The starting design was an antibody Fv directed at an HPr domain-containing protein from Thermoactinomycetaceae. Every structure and every effect on binding described here was a computational prediction, not a measurement.

Target: MPVRKKRNFTIRAKPSLREVTQFVETARRYSSHIMVCHGKITANSKGLLGLVSLFVGVESGDQLVLTAAGPDAEQALKQLSDFFHNIPIYEGTSLEASVQNEQTSR

Starting design: VH: EVQLVESGGGLVQPGGSLRLSCAASGFTFISYTMHWVRQAPGKGLEWVAGILSIVNFAYYADSVKGRFTISADTSKNTAYLQMNSLRAEDTAVYYCARRGDDDEDDFDYWGQGTLVTVSS VL: DIQMTQSPSSLSASVGDRVTITCRASQDIIKYLAWYQQKPGKAPKLLISWASSLQSGVPSRFSGSGSGTDFTLTISSLQPEDFATYYCQQNFRILVTFGQGTKVEIK

Predicted structure:
């Protein structure tokens, strides 16, 4: 009976398609069952269709929740939440993300 | 029950254009990604493009990027492949296939294929 | 892109033989590996998902194994209807790739 662990975070910028695909590919490296939640919408972190559909409705400053169950759940949650804190700024700084860049965990 | 039927193949000159269709039936179209996979005569399978029809999000193999456009009309349960700037190496049978969103899912149903010949 | 390399490119075997086909990925794909059978003039048919999960209706003489970069399709007792070309395919990345194929001919 695995206990689901969770981690909340605020997204700095709406992720691009490339970033969503990299997130999916990163999540697939973990054996845990990992879900992404935005409000009442939930998607499997390892499924591209559901995750892209979820992120269409996500804006800068929104709260997201990751949940995970499995032997590597804590590692998965840390790596995947850090993924969104470290989203690179492309071709100049995103205007909606300029205030959030000071939340770097390292 | 699940059926995928490709159409629109034919003979076309280099530099020409062609539009393929894949009519789907027997399943909930928006619950699957739709894909095109091609096979040149006597050669292996090559994935070409895929689409998430619910959000009209498309992605492509490098060999066709910029020349081909995959799209879908969810009201008609149909995926399309618009092929522009065709080259001789695009000559192939083009298959339509579906994939579910479970991470264990793969291309479980395929159409019969439609032949595209690019020749002067 | 992840390259998928199959070995051998072709083989001939007798009915009843054990046949083994290998597939190597250029990077770790965990178990995101499928096997397909294709007979001449027909569309491919999915045999195995998740490296080892047999699809419904596929005979139990087919089995898959492996993880990471090295994968194997085994036919435990080759039958005349198993004459076909077999493809492996990774679905770890959004950009799907197939192996070059292995043609199995019955003596």
């Amino acid at each position: 009976m695995p206990v689901r662990k969770k981690r909340n975070f605020t997204i700095r910028a709406k992720p691009s398609l490339r970033e969503v695909t990299q997130f999916v590919e990163t999540a697939r490296r973990y054996s845990s069952h990992i879900m992404v939640c935005h409000g009442k919408i939930t998607a499997n972190s390892k499924g591209l269709l559901g995750l892209v559909s979820l992120f269409v409705g996500v804006e800068s400053g929104d709260q997201l929740v990751l949940t995970a169950a499995g032997p590597d759940a804590e590692q998965a949650l840390k790596q995947l939440s850090d993924f969104f804190h470290n989203i690179p700024i492309y071709e100049g700084t995103s205007l909606e993300a300029s205030v959030q860049n000071e939340q770097t965990s390292r | 029950e699940v059926q995928l039927v490709e159409s629109g193949g034919g003979l076309v000159q280099p530099g020409g254009s062609l539009r393929l269709s894949c009519a789907a039936s027997g399943f909930t179209f928006i619950s699957y990604t739709m894909h095109w996979v091609r096979q040149a005569p006597g050669k292996g399978l090559e994935w070409v493009a895929g689409i998430l029809s619910i959000v009209n999000f498309a992605y492509y193999a490098d060999s066709v990027k910029g020349r081909f456009t995959i799209s879908a009309d969810t009201s008609k349960n149909t995926a399309y492949l618009q092929m522009n700037s065709l080259r001789a190496e695009d000559t192939a049978v083009y298959y339509c296939a579906r994939r579910g969103d479970d991470d264990e899912d793969d291309f479980d149903y395929w159409g019969q294929g439609t032949l595209v010949t690019v020749s002067s | 892109d992840i390259q998928m390399t199959q070995s051998p490119s072709s083989l001939s075997a007798s009915v009843g033989d054990r046949v083994t086909i290998t597939c190597r990925a250029s990077q770790d794909i965990i178990k995101y590996l499928a096997w397909y059978q294709q007979k001449p003039g027909k569309a491919p048919k999915l045999l195995i998902s998740w490296a080892s999960s047999l699809q419904s209706g596929v005979p139990s003489r087919f089995s898959g194994s492996g993880s990471g970069t090295d994968f194997t399709l085994t036919i435990s007792s080759l039958q005349p209807e198993d004459f076909a070309t077999y493809y492996c395919q990774q679905n770890f990345r959004i950009l799907v790739t197939f192996g070059q194929g292995t043609k199995v001919e019955i003596k």

Numbering is sequential along each chain. Binder residues are marked VH or VL, and all others belong to the target.

The Fv sat across two helices. VH Thr33, VH Leu52, VH Val55 and VH Phe57 covered a hydrophobic patch of Leu17, Leu48, Leu49 and Val52, while VH Asp101 hydrogen-bonded to the backbone of Leu48, Leu49 and Gly50. On the more polar helix, VL Tyr32 and VL Phe92 lay against Arg28, and VL Arg93 formed a salt bridge with Glu25.

The first trial changed VH tyrosine 32 to tryptophan, and predicted binding came out weaker than for the starting design, which remained the incumbent. The tyrosine, in CDR-H1, had only grazed Leu49, yet the variant could not be placed with confidence. The larger ring may have disturbed its own loop.

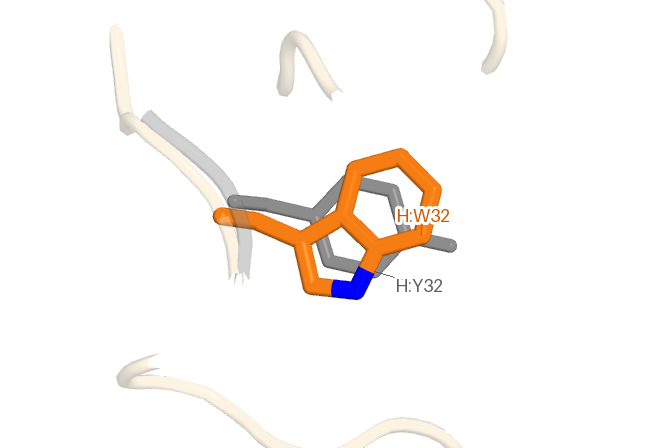
VH tyrosine 32 to tryptophan, laid onto the earlier pose, with the old side chain gray and the new one orange; target residues, blue elsewhere, are too distant to be drawn. The close-ups each come from a single predicted structure, whose polar contacts are dashed; the description keeps to bonds found in a majority of the models.

The VL isoleucine 30 to arginine variant was predicted to bind more tightly and became the incumbent. The isoleucine, in CDR-L1, had scarcely reached Arg28 and Arg29. In a shifted pose, the arginine hydrogen-bonded to the Arg28 backbone and rested against Arg29 and Ser31, while VL Ile94 gained packing on Glu25. Its reach and hydrogen bonding apparently outweighed the like charge of nearby Lys46.

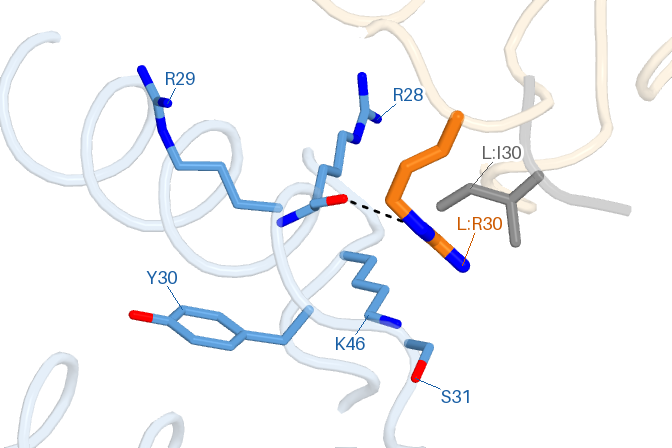
VL isoleucine 30 to arginine, with Arg28, Arg29, Tyr30, Ser31 and Lys46.

Changing VH aspartate 101 to asparagine left the modelled complex about as stable as before, and the edit was not kept. The pose moved, and this CDR-H3 residue retained Leu49 and the Gly50 hydrogen bond but lost Gly47 and its other two backbone bonds. The contacts do not explain why that cost so little.

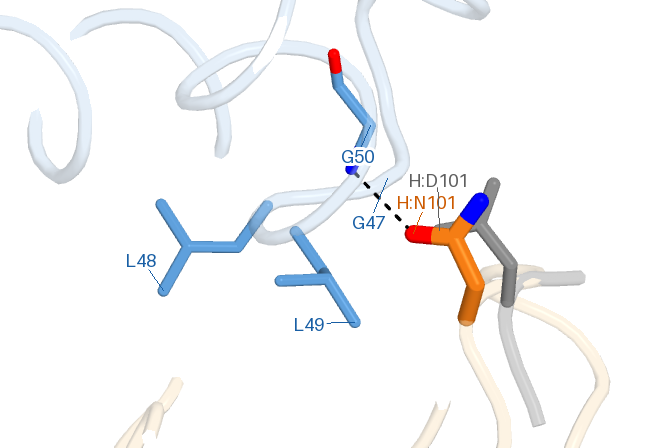
VH aspartate 101 to asparagine, with Gly47, Leu48, Leu49 and Gly50.

With VH asparagine 56 to tyrosine and VL leucine 95 to histidine together, predicted binding about equalled the incumbent's, so neither was retained. The asparagine had brushed Asn101 in the target's tail, the leucine had no lasting contact, and neither new ring found a partner.

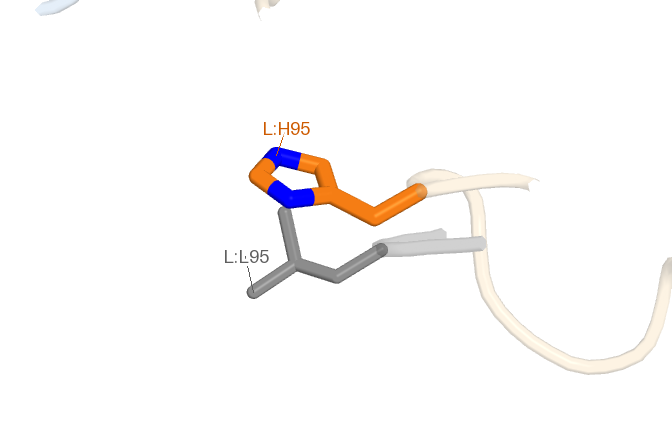
VL leucine 95 to histidine, with no target residue near enough to draw.

The VL tyrosine 32 to glutamine variant was expected to bind far less tightly and was dropped. The tyrosine had lain against Arg28, and without it no reliable pose emerged. An aromatic face suits arginine's flat, charged end, and a flexible amide is probably a poor substitute.

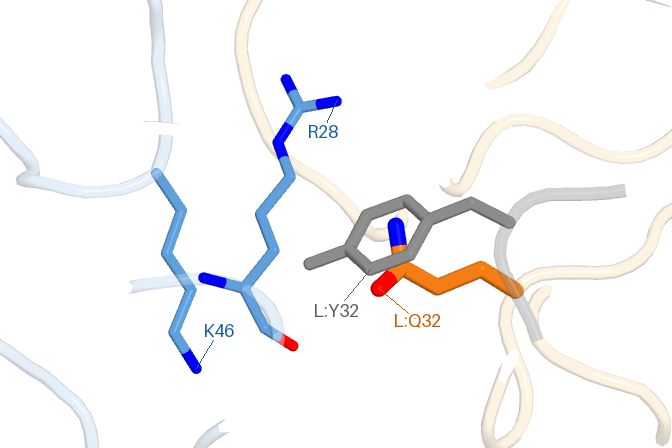
VL tyrosine 32 to glutamine, with Arg28 and Lys46.

Changing VH tyrosine 32 to leucine made the predicted complex far less stable, and the incumbent stood. The binding mode again became uncertain. The faint contact with Leu49 hardly explains this, so the ring may have been supporting the surrounding loops.

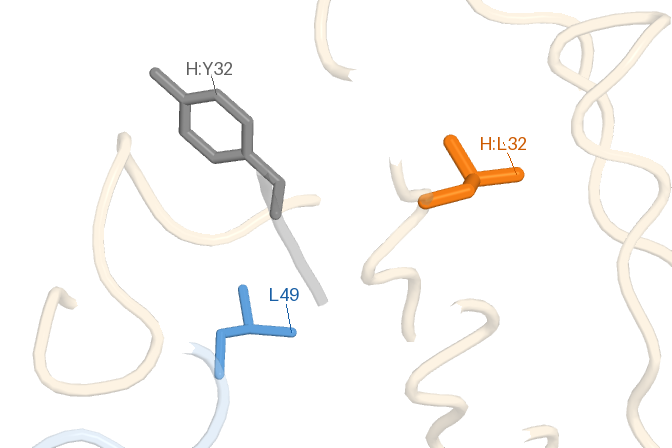
VH tyrosine 32 to leucine, laid onto the earlier pose, with Leu49.

With VH aspartate 103 to asparagine, computed binding came out about level, and the edit was set aside. The aspartate, in CDR-H3, had leaned on Lys46 without a salt bridge, whereas the asparagine merely skimmed Asn44. That contact seemed to have contributed little.

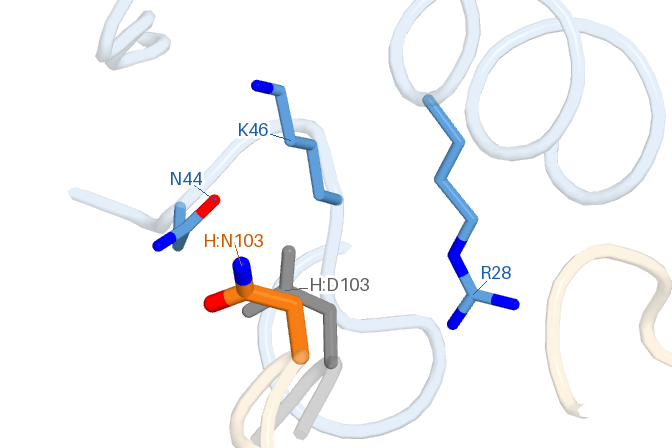
VH aspartate 103 to asparagine, with Arg28, Asn44 and Lys46.

The VH leucine 52 to lysine variant was predicted to bind far more weakly and was discarded. This CDR-H2 leucine had nestled among Leu48, Leu49 and Val52, and the lysine variant had no trustworthy pose. Burying a charge among hydrocarbon side chains was the likely penalty.

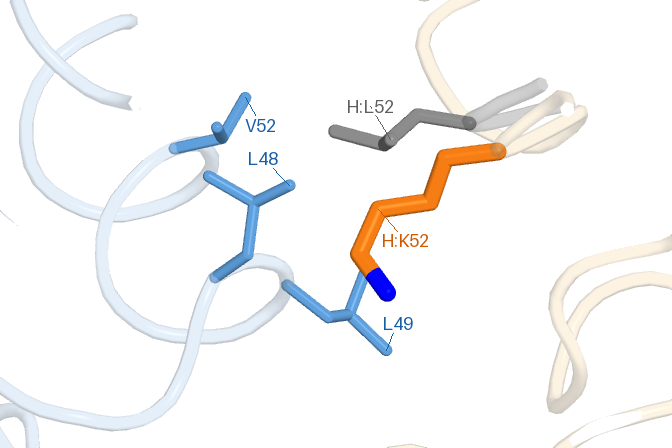
VH leucine 52 to lysine, with Leu48, Leu49 and Val52.

Changing VL tyrosine 32 to histidine left the modelled complex far less stable, so the tyrosine stayed. As with glutamine, its packing on Arg28 gave way to an uncertain placement. A smaller, more polar ring apparently could not do the same job.

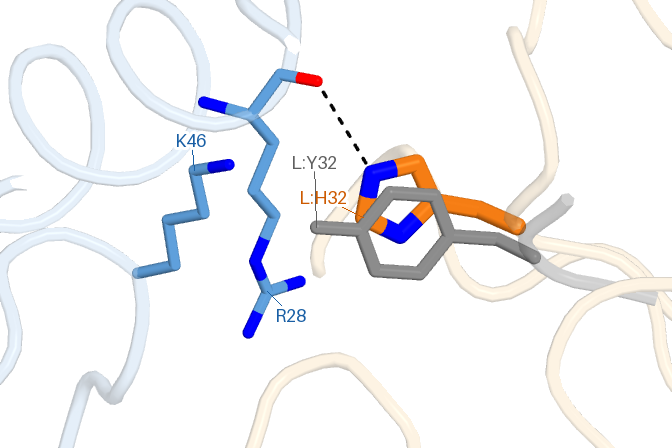
VL tyrosine 32 to histidine, with Arg28 and Lys46.

With VL phenylalanine 92 to tryptophan, predicted binding fell far below the incumbent's, and the edit was rejected. The phenylalanine, in CDR-L3, had fitted against Arg28 and Arg29. The variant yielded no dependable pose, perhaps because the double ring was too bulky there.

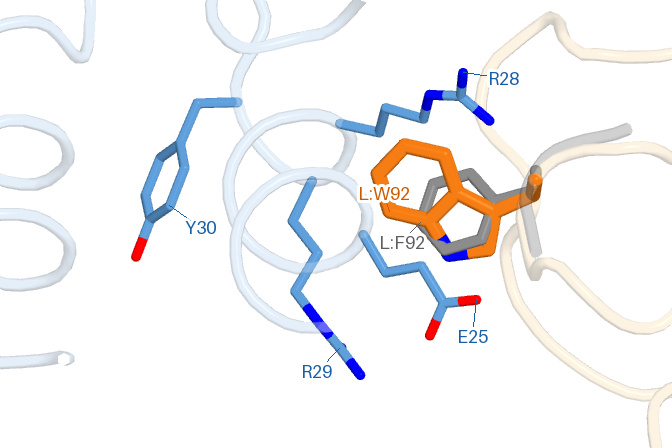
VL phenylalanine 92 to tryptophan, laid onto the earlier pose, with Glu25, Arg28, Arg29 and Tyr30.

The variant combining VH aspartate 103 to glutamate with VL leucine 95 to alanine was predicted to bind more tightly and became the incumbent. One methylene longer, the glutamate turned simple packing on Lys46 into a salt bridge. The alanine lightly touched Glu25 and Thr104, and VH Phe57 also met Thr104. The salt bridge is a plausible cause, but neither edit was tested alone.

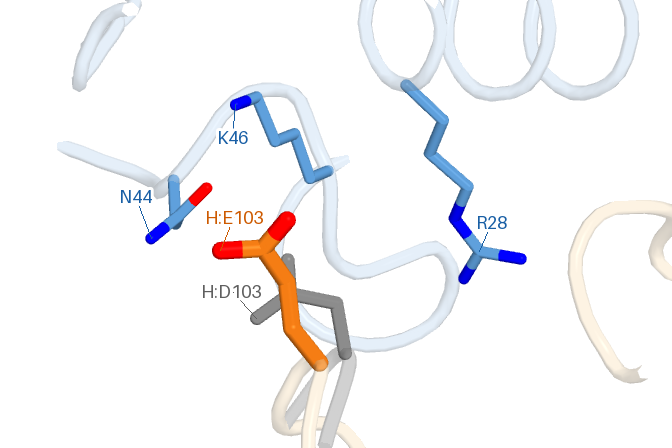
VH aspartate 103 to glutamate, with Arg28, Asn44 and Lys46.

Changing VH threonine 33 to isoleucine made the computed complex more stable, and the edit was carried forward. By this stage the threonine had no consistent target contact, whereas the isoleucine packed against Leu49. It kept the branched shape but traded a hydroxyl for more hydrocarbon, which probably suited the hydrophobic patch.

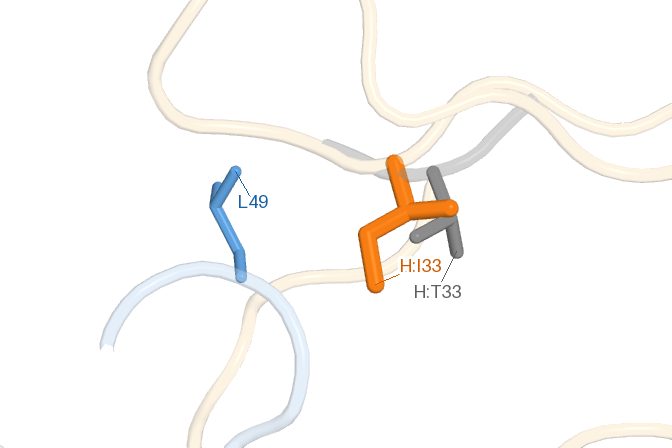
VH threonine 33 to isoleucine, with Leu49.

With VH asparagine 56 to glycine and VL arginine 30 to threonine, predicted binding came out weaker, and both were dropped. The glycine only brushed Gln103, where the asparagine had held nothing. The short threonine gave up the arginine's hydrogen bonds to the Arg28 and Tyr30 backbone and its packing on Arg29 and Ser31, the likelier source of the loss.

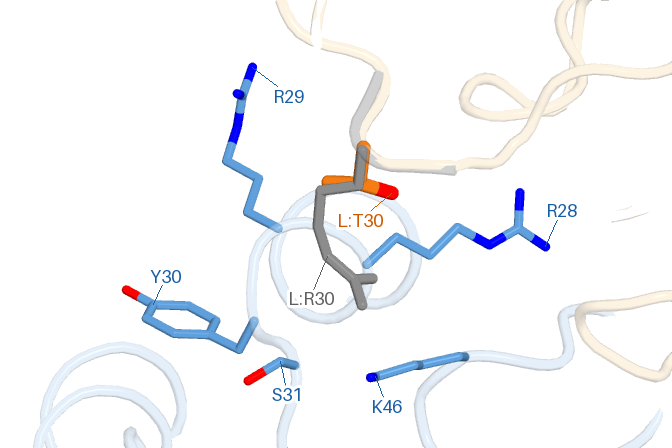
VL arginine 30 to threonine, with Arg28, Arg29, Tyr30, Ser31 and Lys46.

Tried on the newer incumbent, VH aspartate 101 to asparagine was again expected to bind about as tightly and was not adopted. This time all three backbone hydrogen bonds survived, suggesting that they did not require a charge. Elsewhere, VH Ile33 gained Leu48 and VH Glu103 lost its salt bridge.

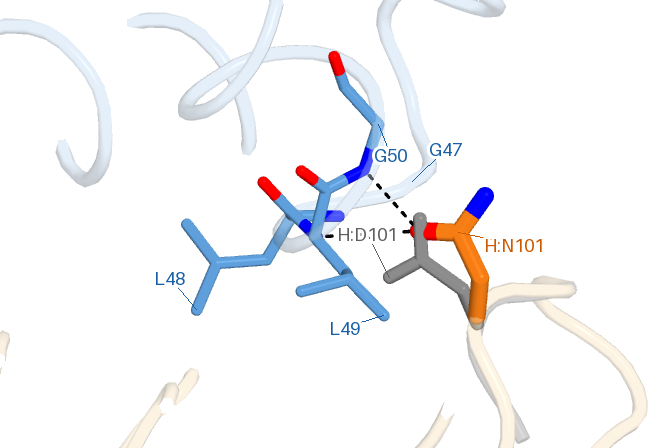
VH aspartate 101 to asparagine, with Gly47, Leu48, Leu49 and Gly50.

Changing VH asparagine 56 to glycine alone left the modelled complex as stable as before, and the incumbent remained. Neither residue engaged the target consistently. This pointed to VL arginine 30 to threonine as the costly half of the earlier pair.

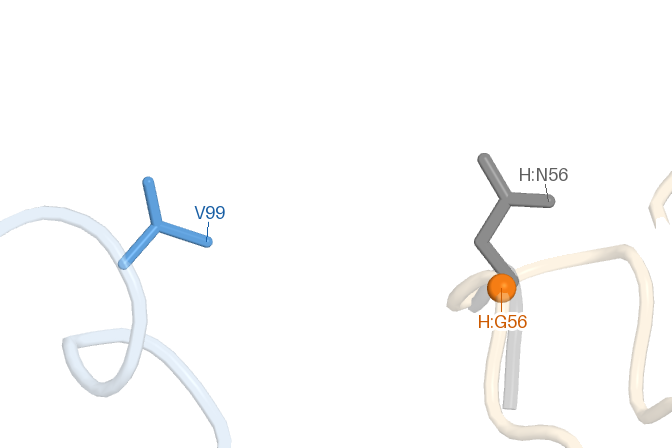
VH asparagine 56 to glycine, with Val99.

With VH leucine 52 to isoleucine and VL phenylalanine 92 to leucine, predicted binding came out stronger, and both entered the incumbent. VH Ile52 kept the same three hydrophobic partners. VL Leu92 retained Arg29 and the backbone hydrogen bond to Arg28 but no longer packed on the latter. VL Gln27 and VL Asp28 gained hydrogen bonds to Arg29, while VH Val55 left Val52. The smaller leucine may have let CDR-L1 approach, although the two edits' contributions could not be separated.

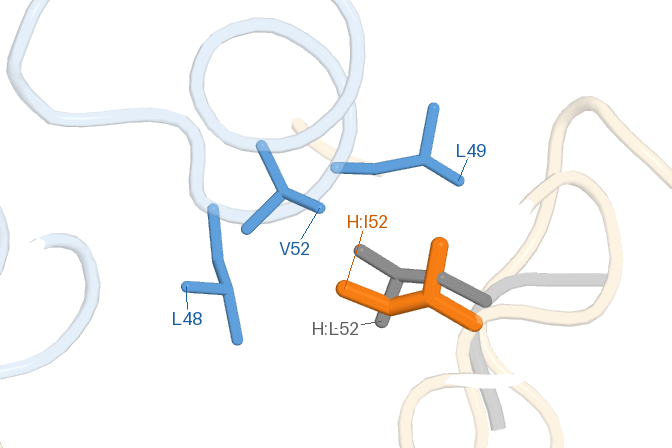
VH leucine 52 to isoleucine, with Leu48, Leu49 and Val52.

The VL glutamine 27 to glycine variant was predicted to bind about as tightly and was not kept. The hydrogen bond to Arg29 vanished, while VL Leu92 picked up packing on Arg28. Either the bond was worth little or the packing compensated.

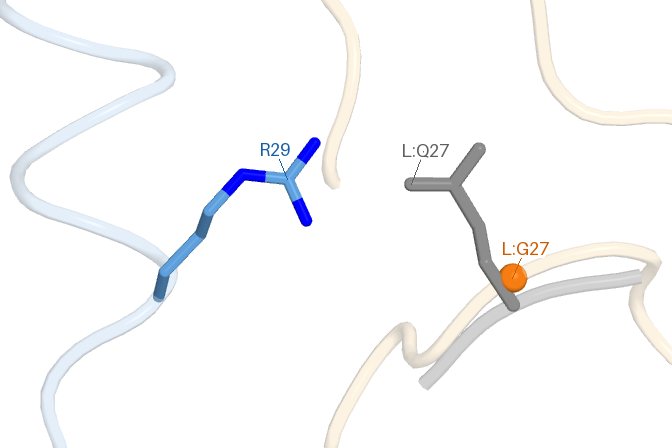
VL glutamine 27 to glycine, with Arg29.

Changing VH tyrosine 32 to phenylalanine and VH asparagine 56 to serine left predicted stability about unchanged, so the incumbent stood. The phenylalanine grazed Leu49 as the tyrosine had, and the serine, like the asparagine, found no regular partner. Beside the tryptophan and leucine results, this suggested that the six-membered ring mattered more than its hydroxyl.

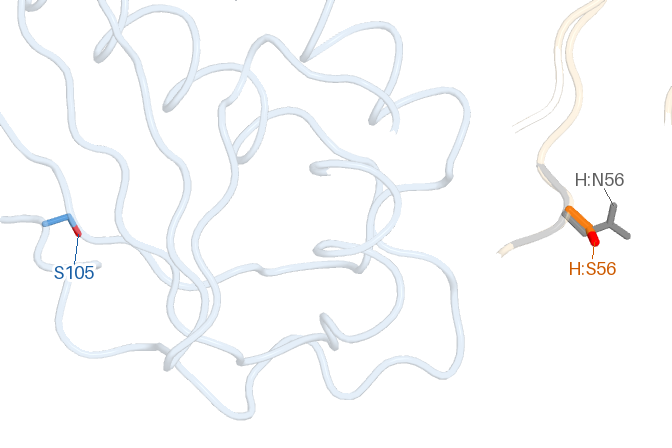
VH asparagine 56 to serine, with Ser105.

That incumbent was the best design overall, with a confidently modelled interface and far stronger predicted binding than the start. Its new residues were VH Ile33, VH Ile52, VH Glu103, VL Arg30, VL Leu92 and VL Ala95.

Final design: VH: EVQLVESGGGLVQPGGSLRLSCAASGFTFISYIMHWVRQAPGKGLEWVAGIISIVNFAYYADSVKGRFTISADTSKNTAYLQMNSLRAEDTAVYYCARRGDDEEDDFDYWGQGTLVTVSS VL: DIQMTQSPSSLSASVGDRVTITCRASQDIRKYLAWYQQKPGKAPKLLISWASSLQSGVPSRFSGSGSGTDFTLTISSLQPEDFATYYCQQNLRIAVTFGQGTKVEIK

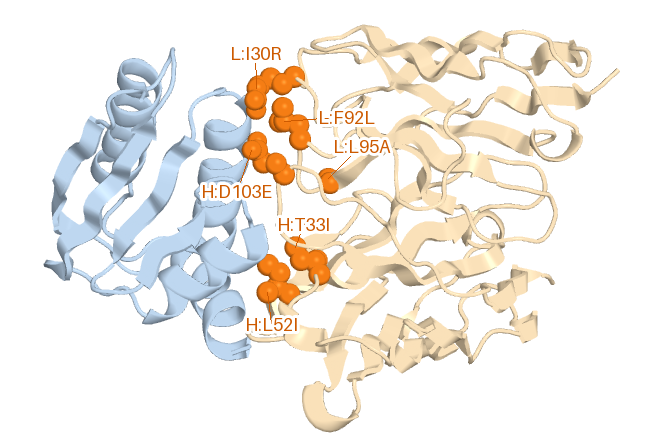
The final complex, with the target pale blue, the binder pale orange and the changed side chains as orange spheres.

Against this target, the predictions favored branched hydrophobic side chains at VH 33 and VH 52 to cover Leu48, Leu49 and Val52, and aspartate or asparagine at VH 101 to hydrogen-bond to the adjoining backbone. Around Arg28 and Arg29, they favored tyrosine at VL 32 and a long hydrogen-bond donor, arginine, at VL 30. Leucine at VL 92 and glutamate at VH 103, facing Lys46, each belonged to a favored pair of edits. VH 32 appeared to need a tyrosine or phenylalanine ring, whereas VH 56 and VL 27 tolerated the changes tried. The predictions argued against burying a charge at VH 52, shortening VL 30, replacing the VL 32 tyrosine, and forcing tryptophan into VH 32 or VL 92.